The site on this bacterial thioesterase II family protein poses a problem of mixed chemistry. Aliphatic and aromatic side chains from its helices and loops lie close to polar and charged ones, so a binder must cover greasy surface without stranding groups that need water or a partner. All structures and binding effects described here are model predictions, not experimental findings.

Target sequence: MIRLFCVPYAGGSALVYKPWIADFQRQGIELIPLEMKGRGSRITESFYADFEEAKEDLLQMIYQYLEESNHPFAFLGHSMGSLLAYELALSVSEKGFIPSHLFLSGGQPPHSGWNHNSYYHSSDQLLKEHLLHLGGMPDIIMNNESLYHYFVHIIKEDYRIMDTYIVRKSYPMVPCEISVLCGDQDVCVKCDNSQWTGYSSKSLNVHTFEGNHFFLFRSDGKAKDFIKSRLSKIYI

Starting binder sequence: MELSIDEKFIKQVEEILKKMHTSSPEEIIKMIRRLINSVEIELDKSDSDNVLFLAYIIVFLLVLLHKMEKKL

Predicted structure:
Amino acid sequence: MIRLFCVPYAGGSALVYKPWIADFQRQGIELIPLEMKGRGSRITESFYADFEEAKEDLLQMIYQYLEESNHPFAFLGHSMGSLLAYELALSVSEKGFIPSHLFLSGGQPPHSGWNHNSYYHSSDQLLKEHLLHLGGMPDIIMNNESLYHYFVHIIKEDYRIMDTYIVRKSYPMVPCEISVLCGDQDVCVKCDNSQWTGYSSKSLNVHTFEGNHFFLFRSDGKAKDFIKSRLSKIYI
Amino acid sequence: MELSIDEKFIKQVEEILKKMHTSSPEEIIKMIRRLINSVEIELDKSDSDNVLFLAYIIVFLLVLLHKMEKKL
């Protein structure tokens, strides 16, 4: 059995991974969606002050699993979650917990920064146009005033947190294989191997899938099946 | 004129929002919990086309639930 820690995107909930749980369990993969403060089952908790607090909170949840057993483990993060997953992988590696694989989905390389295109101070119209281009918020939510304004609040808080991320002067290699996943119609993230040079001491490969920024959650399951296949090879 | 499952869930959310001003907190909490259960059944389907929508709805319903529980 291998554990897969899953980190959601900005404005999202770990619930987006819930449909994967039974399917991954049948392949010997324990899917562990990591819920963030201020949403889902953690709605009563205040939002994080900054990126470092978010990282530390997720690390505490992860260490509970890692100290429980010596099962191999991997990370998956989408968009904002890809930056978090990368930093989590570095942190656990420094403590001697080596992940088997790191899946970075829908994200730019950490050295690119996330502080441009932040919308937490922008006008509501500019943010709405941005969200329409990304494609992750369904039109039926976008057109419902109460729902839209609620999720815009979460999105703004998550963007604020990301803007506090301090780009490192140099990026240590993670000691595991990295799979970078991209949507071929993502308007914000380009699938470019050259930008990912030097992030892994093992190997790094970029994989392109049909879809927009939220290709990972398409019902055709192509990206999901790729992840399952890579993790199943680790058990051989 | 048939409503999609997503449109049906939105209508139920809108009904809850409308009644929050006229019904008891206990009645509203029961409505919210019933709807959460219905949405969770749909979310648990492995091949659902609307995962992002269903997750958004559950998160929003949990907010409303918390707000109503604070009134008790």

The binder is a 72-residue helical miniprotein, and its starting sequence is the first baseline. Substitutions always refer to the binder, and the residues it contacts belong to the target.

## Variant 1: S46N/L52N/F60W

The binder's loop residue Ser46 grazes Pro19 and Lys224. On helix 3, Leu52 nestles among Tyr9, Val16, Gly136, Phe214 and Phe217, while Phe60 meets Ser146, Leu147, Tyr150 and Phe151. The variant is expected to reduce affinity sharply and yields no reliable complex. An amide in Leu52's hydrophobic pocket is a plausible cause, though the substitutions cannot be separated.

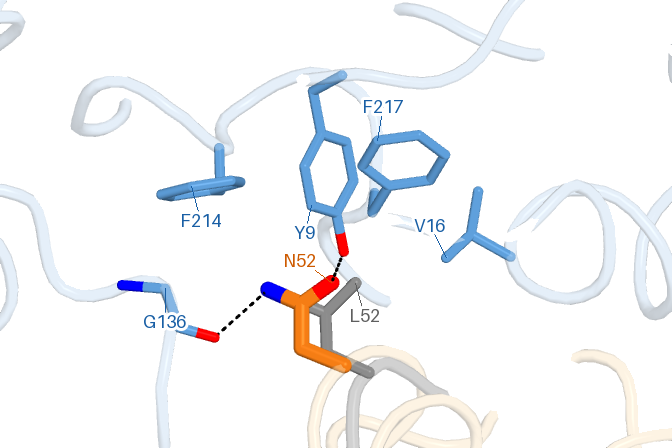
L52N beside target Tyr9, Val16, Phe214 and Phe217, with the old side chain gray, the new orange and target residues blue. Each close-up shows one of several predicted models, with close polar atoms joined by dashes; only those that persist from model to model count as bonds in the text.

## Variant 2: E14R/K45R

Glu14, on helix 1, hydrogen-bonds to Asn144, and the loop residue Lys45 brushes Pro19. The pair is computed to be unfavorable. Arg14 only grazes Asn144 and Arg45 makes no lasting contact, so losing the hydrogen bond may outweigh a new contact from binder Phe53 to Pro138.

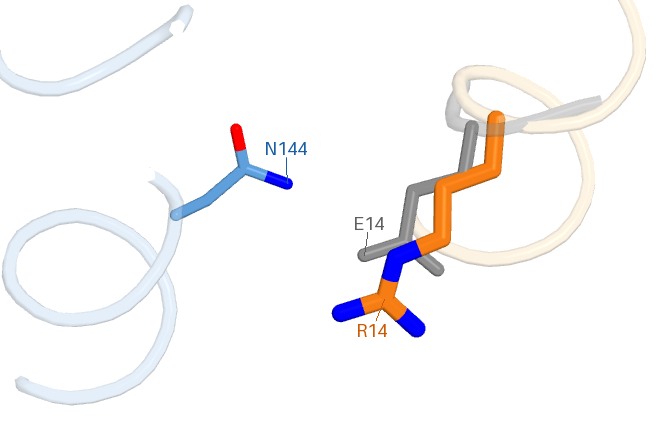
E14R with target Asn144.

## Variant 3: V59Q/F60H

Val59 and Phe60, neighbors on helix 3, both lean on Tyr150 and Phe151. Replacing them is expected to reduce affinity. Gln59 turns to Ser13 and Arg39, His60 keeps the aromatic partners but loses Ser146, and binder Ala55 leaves Leu15 and Val16. Two more polar side chains probably cover the aromatic patch less well.

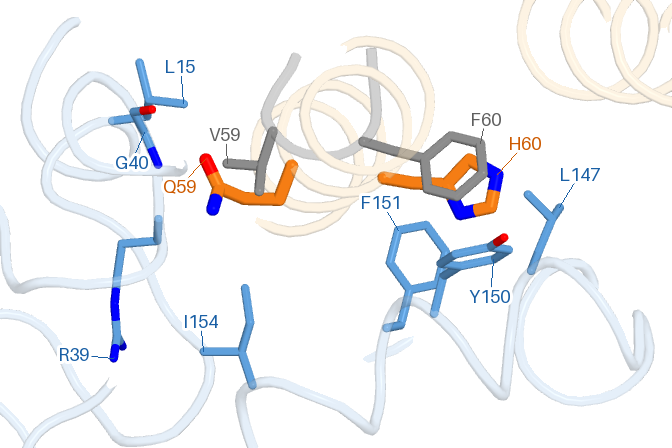
V59Q/F60H with target Arg39, Leu147, Tyr150 and Phe151.

## Variant 4: L52S/F60W

Leu52 occupies the pocket by Phe214 and Phe217, and Phe60 lies over Leu147, Tyr150 and Phe151. This combination is computed to be strongly unfavorable, with no credible pose. Serine would leave the pocket underfilled, though tryptophan's bulk could also contribute.

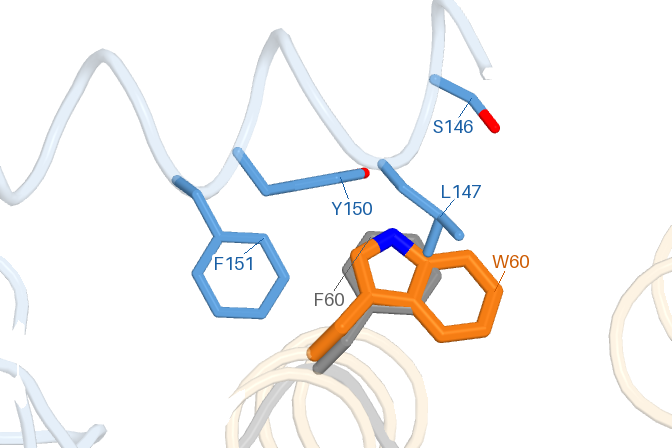
F60W with target Ser146, Leu147, Tyr150 and Phe151.

## Variant 5: L52G/L62T

Leu52 is changed along with Leu62, which rests against Gly40 farther along helix 3. Affinity is expected to fall steeply. Gly52 holds no stable contact, and Thr62 just skims Gly40 and Ile43. Glycine likely both empties the pocket and loosens the helix, and this time the loss comes without Trp60.

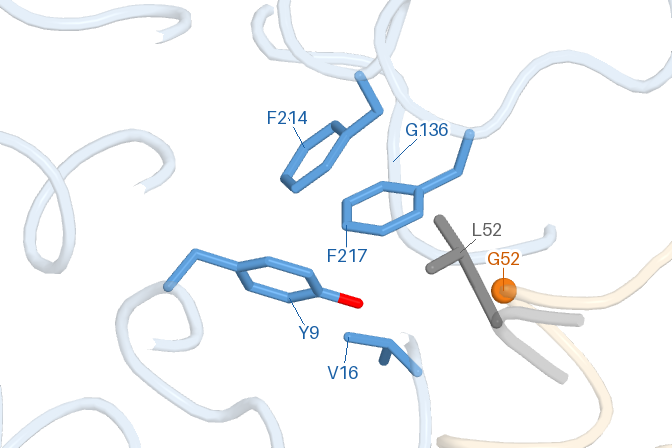
L52G with target Tyr9, Val16, Gly136, Phe214 and Phe217.

## Variant 6: I10L/S46T/I58R

Ile10 on helix 1 touches Ile140, Ser46 lies lightly against Pro19 and Lys224, and Ile58 on helix 3 meets Leu15. The set is computed to be highly unfavorable. Leu10 and Arg58 keep their partners, while Thr46 disengages, binder Leu43 loses Lys18 and Phe60 loses Ser146. A charge beside the target's Leu15 may be costly, but these modest contact changes hardly explain so large a drop.

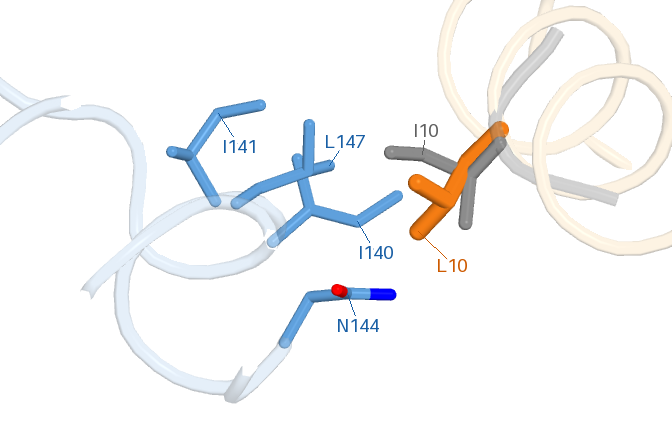
I10L with target Ile140, Ile141, Asn144 and Leu147.

## Variant 7: E14I/L52V

Glu14 supplies the hydrogen bond to Asn144, and Leu52 spans its pocket from Tyr9 to Phe217. The variant is expected to reduce affinity greatly. Ile14 cannot make that bond, and Val52 retains Gly136, Phe214 and Phe217 but misses Tyr9 and Val16. Nearby, binder Phe53 loses Ile140, and Tyr56 loses Pro138 and Ile141. The pocket seems to need reach as well as hydrophobicity, although E14I may share the cost.

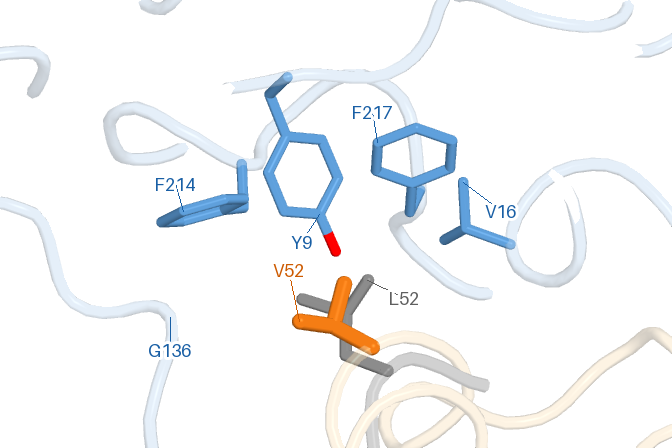
L52V with target Tyr9, Val16, Gly136, Phe214 and Phe217.

## Variant 8: D49E/M68E

Asp49, in the loop before helix 3, hydrogen-bonds to Ser219, whereas Met68 has no regular partner. The computed effect is neutral, and the baseline stays. Glu49 still touches Ser219 without the hydrogen bond, suggesting that this bond adds little. Glu68 remains clear of the target.

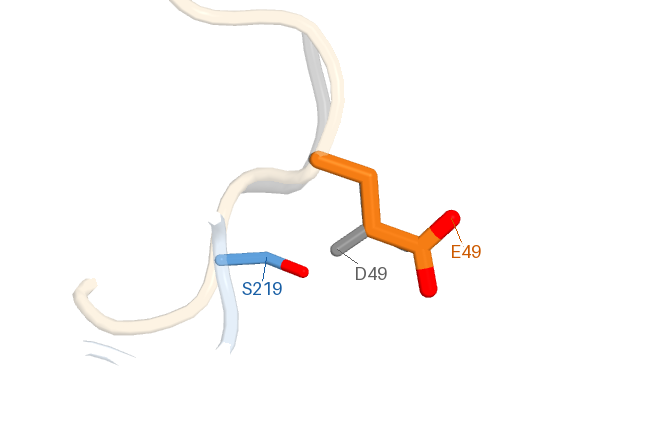
D49E with target Ser219.

## Variant 9: F53I/A55Y/Y56I

On helix 3, Phe53 covers Ile140 and Ile141, Ala55 faces Leu15 and Val16, and Tyr56 contacts Met137, Pro138, Ile141 and Phe151. Together the substitutions are computed to be very unfavorable, and the binder finds no dependable placement. Removing two rings and adding one elsewhere probably spoils the fit of this face.

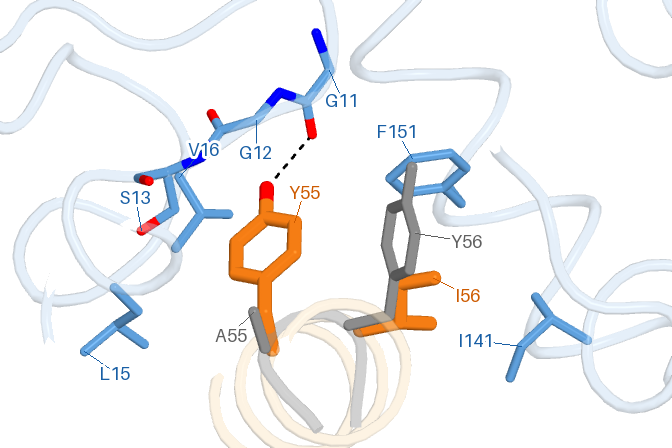
A55Y/Y56I with target Leu15, Val16, Ile141 and Phe151.

## Variant 10: L43Y/A55F

Leu43 on helix 2 lies against Lys18 and Pro19, and Ala55 against Leu15 and Val16. Affinity is expected to stay about the same, so neither substitution is kept. Tyr43 adds a hydrogen bond to the Leu15 backbone, and Phe55 extends to Gly12 and Ser13. However, binder Val51 loses Val16 and Pro19, and Leu52 loses Tyr9. The larger rings apparently fit at their neighbors' expense.

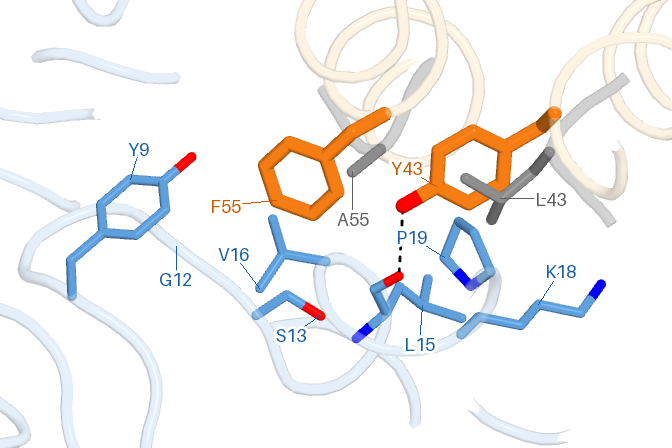
L43Y/A55F with target Gly12, Ser13, Leu15, Val16, Lys18 and Pro19.

## Variant 11: V51W/Y56L

Val51, early in helix 3, touches Val16 and Pro19, while Tyr56 lies between Met137, Pro138, Ile141 and Phe151. A large reduction in affinity is expected. Trp51 gains Phe217, including a hydrogen bond to its backbone, but binder Leu52 loses Gly136 and Phe214, and Leu56 no longer reaches Met137. The indole may pry Leu52 from its seat, and the missing ring at 56 could add to the loss.

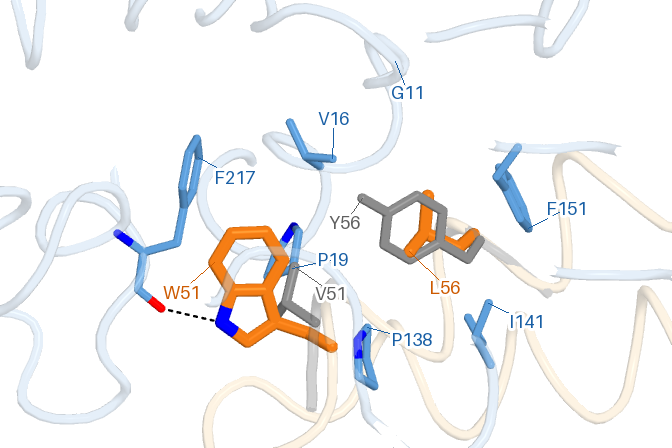
V51W/Y56L with target Val16, Pro19, Pro138, Ile141, Phe151 and Phe217.

## Variant 12: M1H/L17Q

Met1 has no persistent contact, and Leu17 on helix 1 only brushes Ser146. The pair is expected to enhance affinity and becomes the baseline. Gln17 hydrogen-bonds to Ser146, while His1 stays off the target. Giving that hydroxyl a polar partner is the likelier explanation, though it is not tested alone.

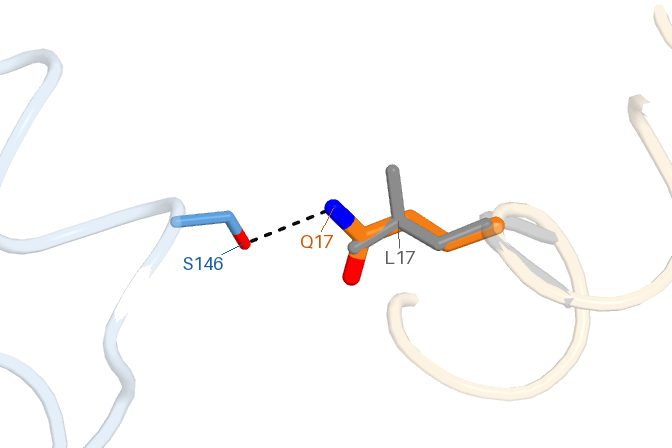
L17Q with target Ser146.

## Variant 13: L43H/I57F/I58P

Leu43 meets Lys18 and Pro19. On helix 3, Ile57 lightly touches Ile141 and Leu147, and Ile58 contacts Leu15. The result is computed to be severely unfavorable, with no trustworthy complex. Proline lacks the backbone NH needed in mid-helix and may distort the main binding face, but the other substitutions cannot be excluded.

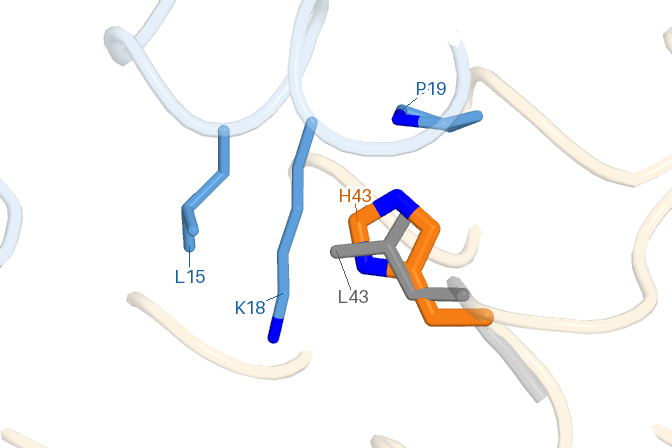
L43H with target Leu15, Lys18 and Pro19.

## Variant 14: Y56F/V59T/V63A

In this baseline, Tyr56 hydrogen-bonds to Tyr9 and touches Pro138 and Phe151. Val59 meets Tyr150 and Phe151, and Val63 meets Ile43 and Tyr150. Little change in affinity is expected, and the baseline stands. Phe56 gives up the hydrogen bond but spreads across Met137, Ile141, Leu147, Tyr150 and Phe151. Thr59 contacts Arg39 and Tyr150, and Ala63 keeps both partners. Set beside the isoleucine and leucine variants, this suggests that the ring at 56 matters more than its hydroxyl.

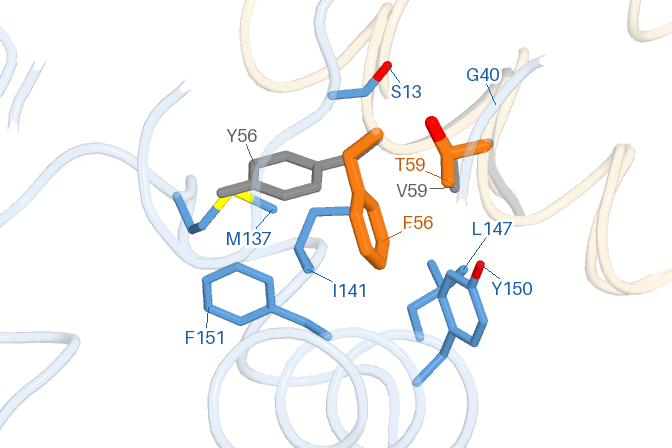
Y56F/V59T with target Met137, Ile141, Leu147, Tyr150 and Phe151.

## Variant 15: S46E/L62I/V63K

Ser46 makes glancing contact with Pro19 and Lys224, Leu62 rests on Gly40, and Val63 touches Ile43 and Tyr150. This set is computed to be favorable and is carried forward as the baseline. Glu46 forms a salt bridge with Arg26, despite the like charge of target Asp23 nearby. Ile62 adds Ile43, Lys63 keeps only Tyr150, and binder Asp49 releases Ser219. The ion pair and the added packing could each account for the gain.

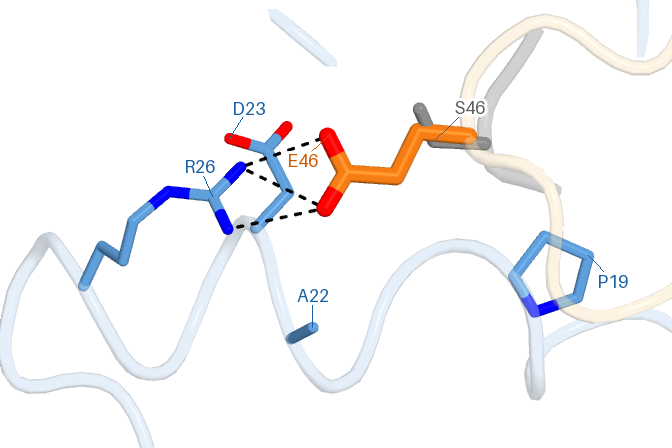
S46E with target Pro19, Ala22, Asp23 and Arg26.

## Variant 16: H21K/D47G/A55T

His21 on helix 1 and Asp47 in the loop have no steady partners, while Ala55 faces Leu15 and Val16. The variant is computed to be roughly neutral and is not retained. Lys21 stays free, Gly47 skims Ser219, and Thr55 keeps alanine's contacts. Binder Val51 and Leu52 both lose Val16, and Tyr56 loses its bond to Tyr9, suggesting some tolerance for local rearrangement.

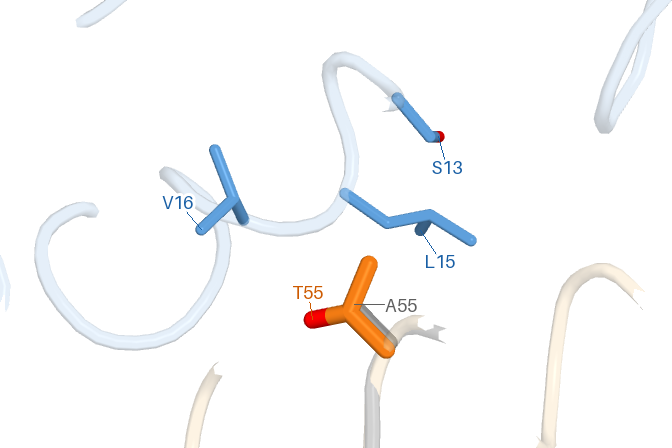
A55T with target Ser13, Leu15 and Val16.

## Variant 17: E27D/H66N/M68E

His66, late in helix 3, touches Ile43, whereas Glu27 on helix 2 and Met68 make no lasting contact. Affinity is expected to drop markedly, and no convincing pose emerges. M68E was tolerated alongside D49E, so suspicion falls on losing the His66 ring or on weakening the helices with aspartate and asparagine. The contacts cannot settle this.

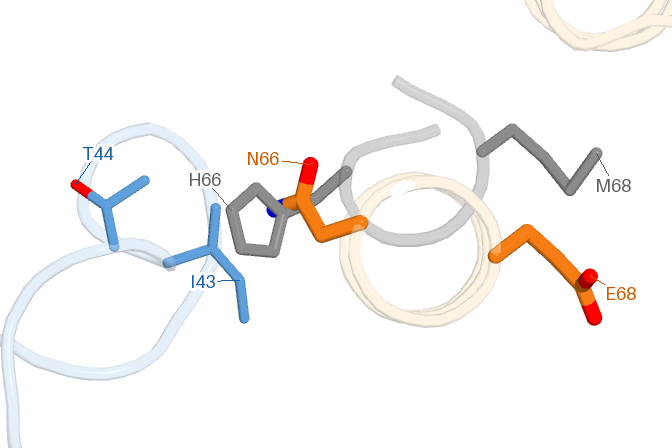
H66N/M68E with target Ile43 and Thr44, the variant laid onto the earlier design's pose.

## Variant 18: S23D/D47G

Neither of the binder's loop residues Ser23 and Asp47 engages the target consistently. The computed effect is negligible, leaving the baseline in place. Binder Asp23 finds no partner and Gly47 merely grazes Ser219, as fits positions outside the main interface.

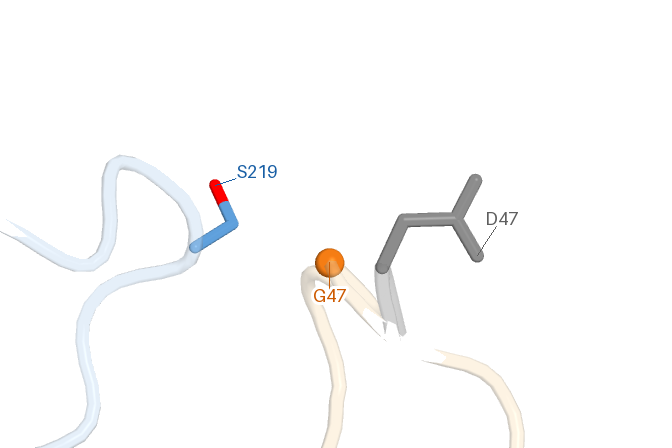
D47G with target Ser219.

## The final design and what the target asks for

The best design is variant 15, which carries M1H/L17Q/S46E/L62I/V63K. Its modelled interface is confident, and it is expected to enhance affinity greatly over the start.

Final binder sequence: HELSIDEKFIKQVEEIQKKMHTSSPEEIIKMIRRLINSVEIELDKEDSDNVLFLAYIIVFLIKLLHKMEKKL

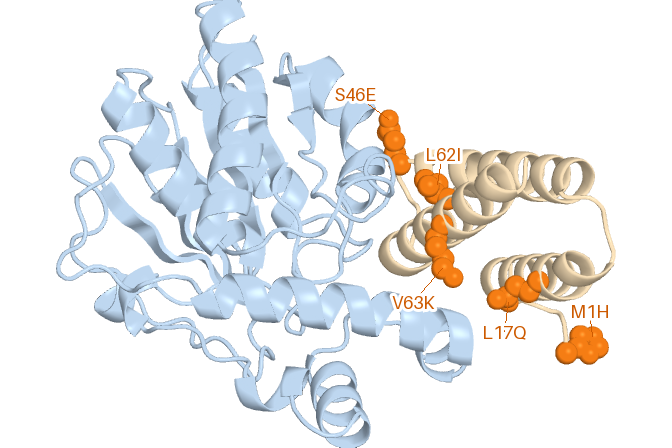
The final complex, with the target pale blue, the binder pale orange and side chains that differ from the start as orange spheres.

The predictions favor a largely hydrophobic face on binder helix 3, although every inference rests on substitutions made in groups. The clearest preference is for leucine at 52, in the target pocket formed by Tyr9, Val16, Gly136, Phe214 and Phe217. They also favor an aromatic ring at 56, phenylalanine at 60 against Leu147, Tyr150 and Phe151, and retention of Phe53 over Ile140 and Ile141. Compact Val51 beside Val16 and aliphatic Ile58 beside Leu15 complete this face, with Ile62 and His66 covering the target's Ile43. Binder positions 55 and 63 appear more permissive.

Around that core, the predictions favor matched polar groups: binder Glu14 with Asn144, Gln17 with Ser146, Asp44 with Lys18 and Glu46 with Arg26. The hydrogen bond to target Ser219 seems dispensable. They argue against smaller or polar residues at 52, aliphatic replacements at 56, arginine or proline at 58, and bulk at 51 that unseats Leu52. Added contacts appear to help little when they displace existing ones.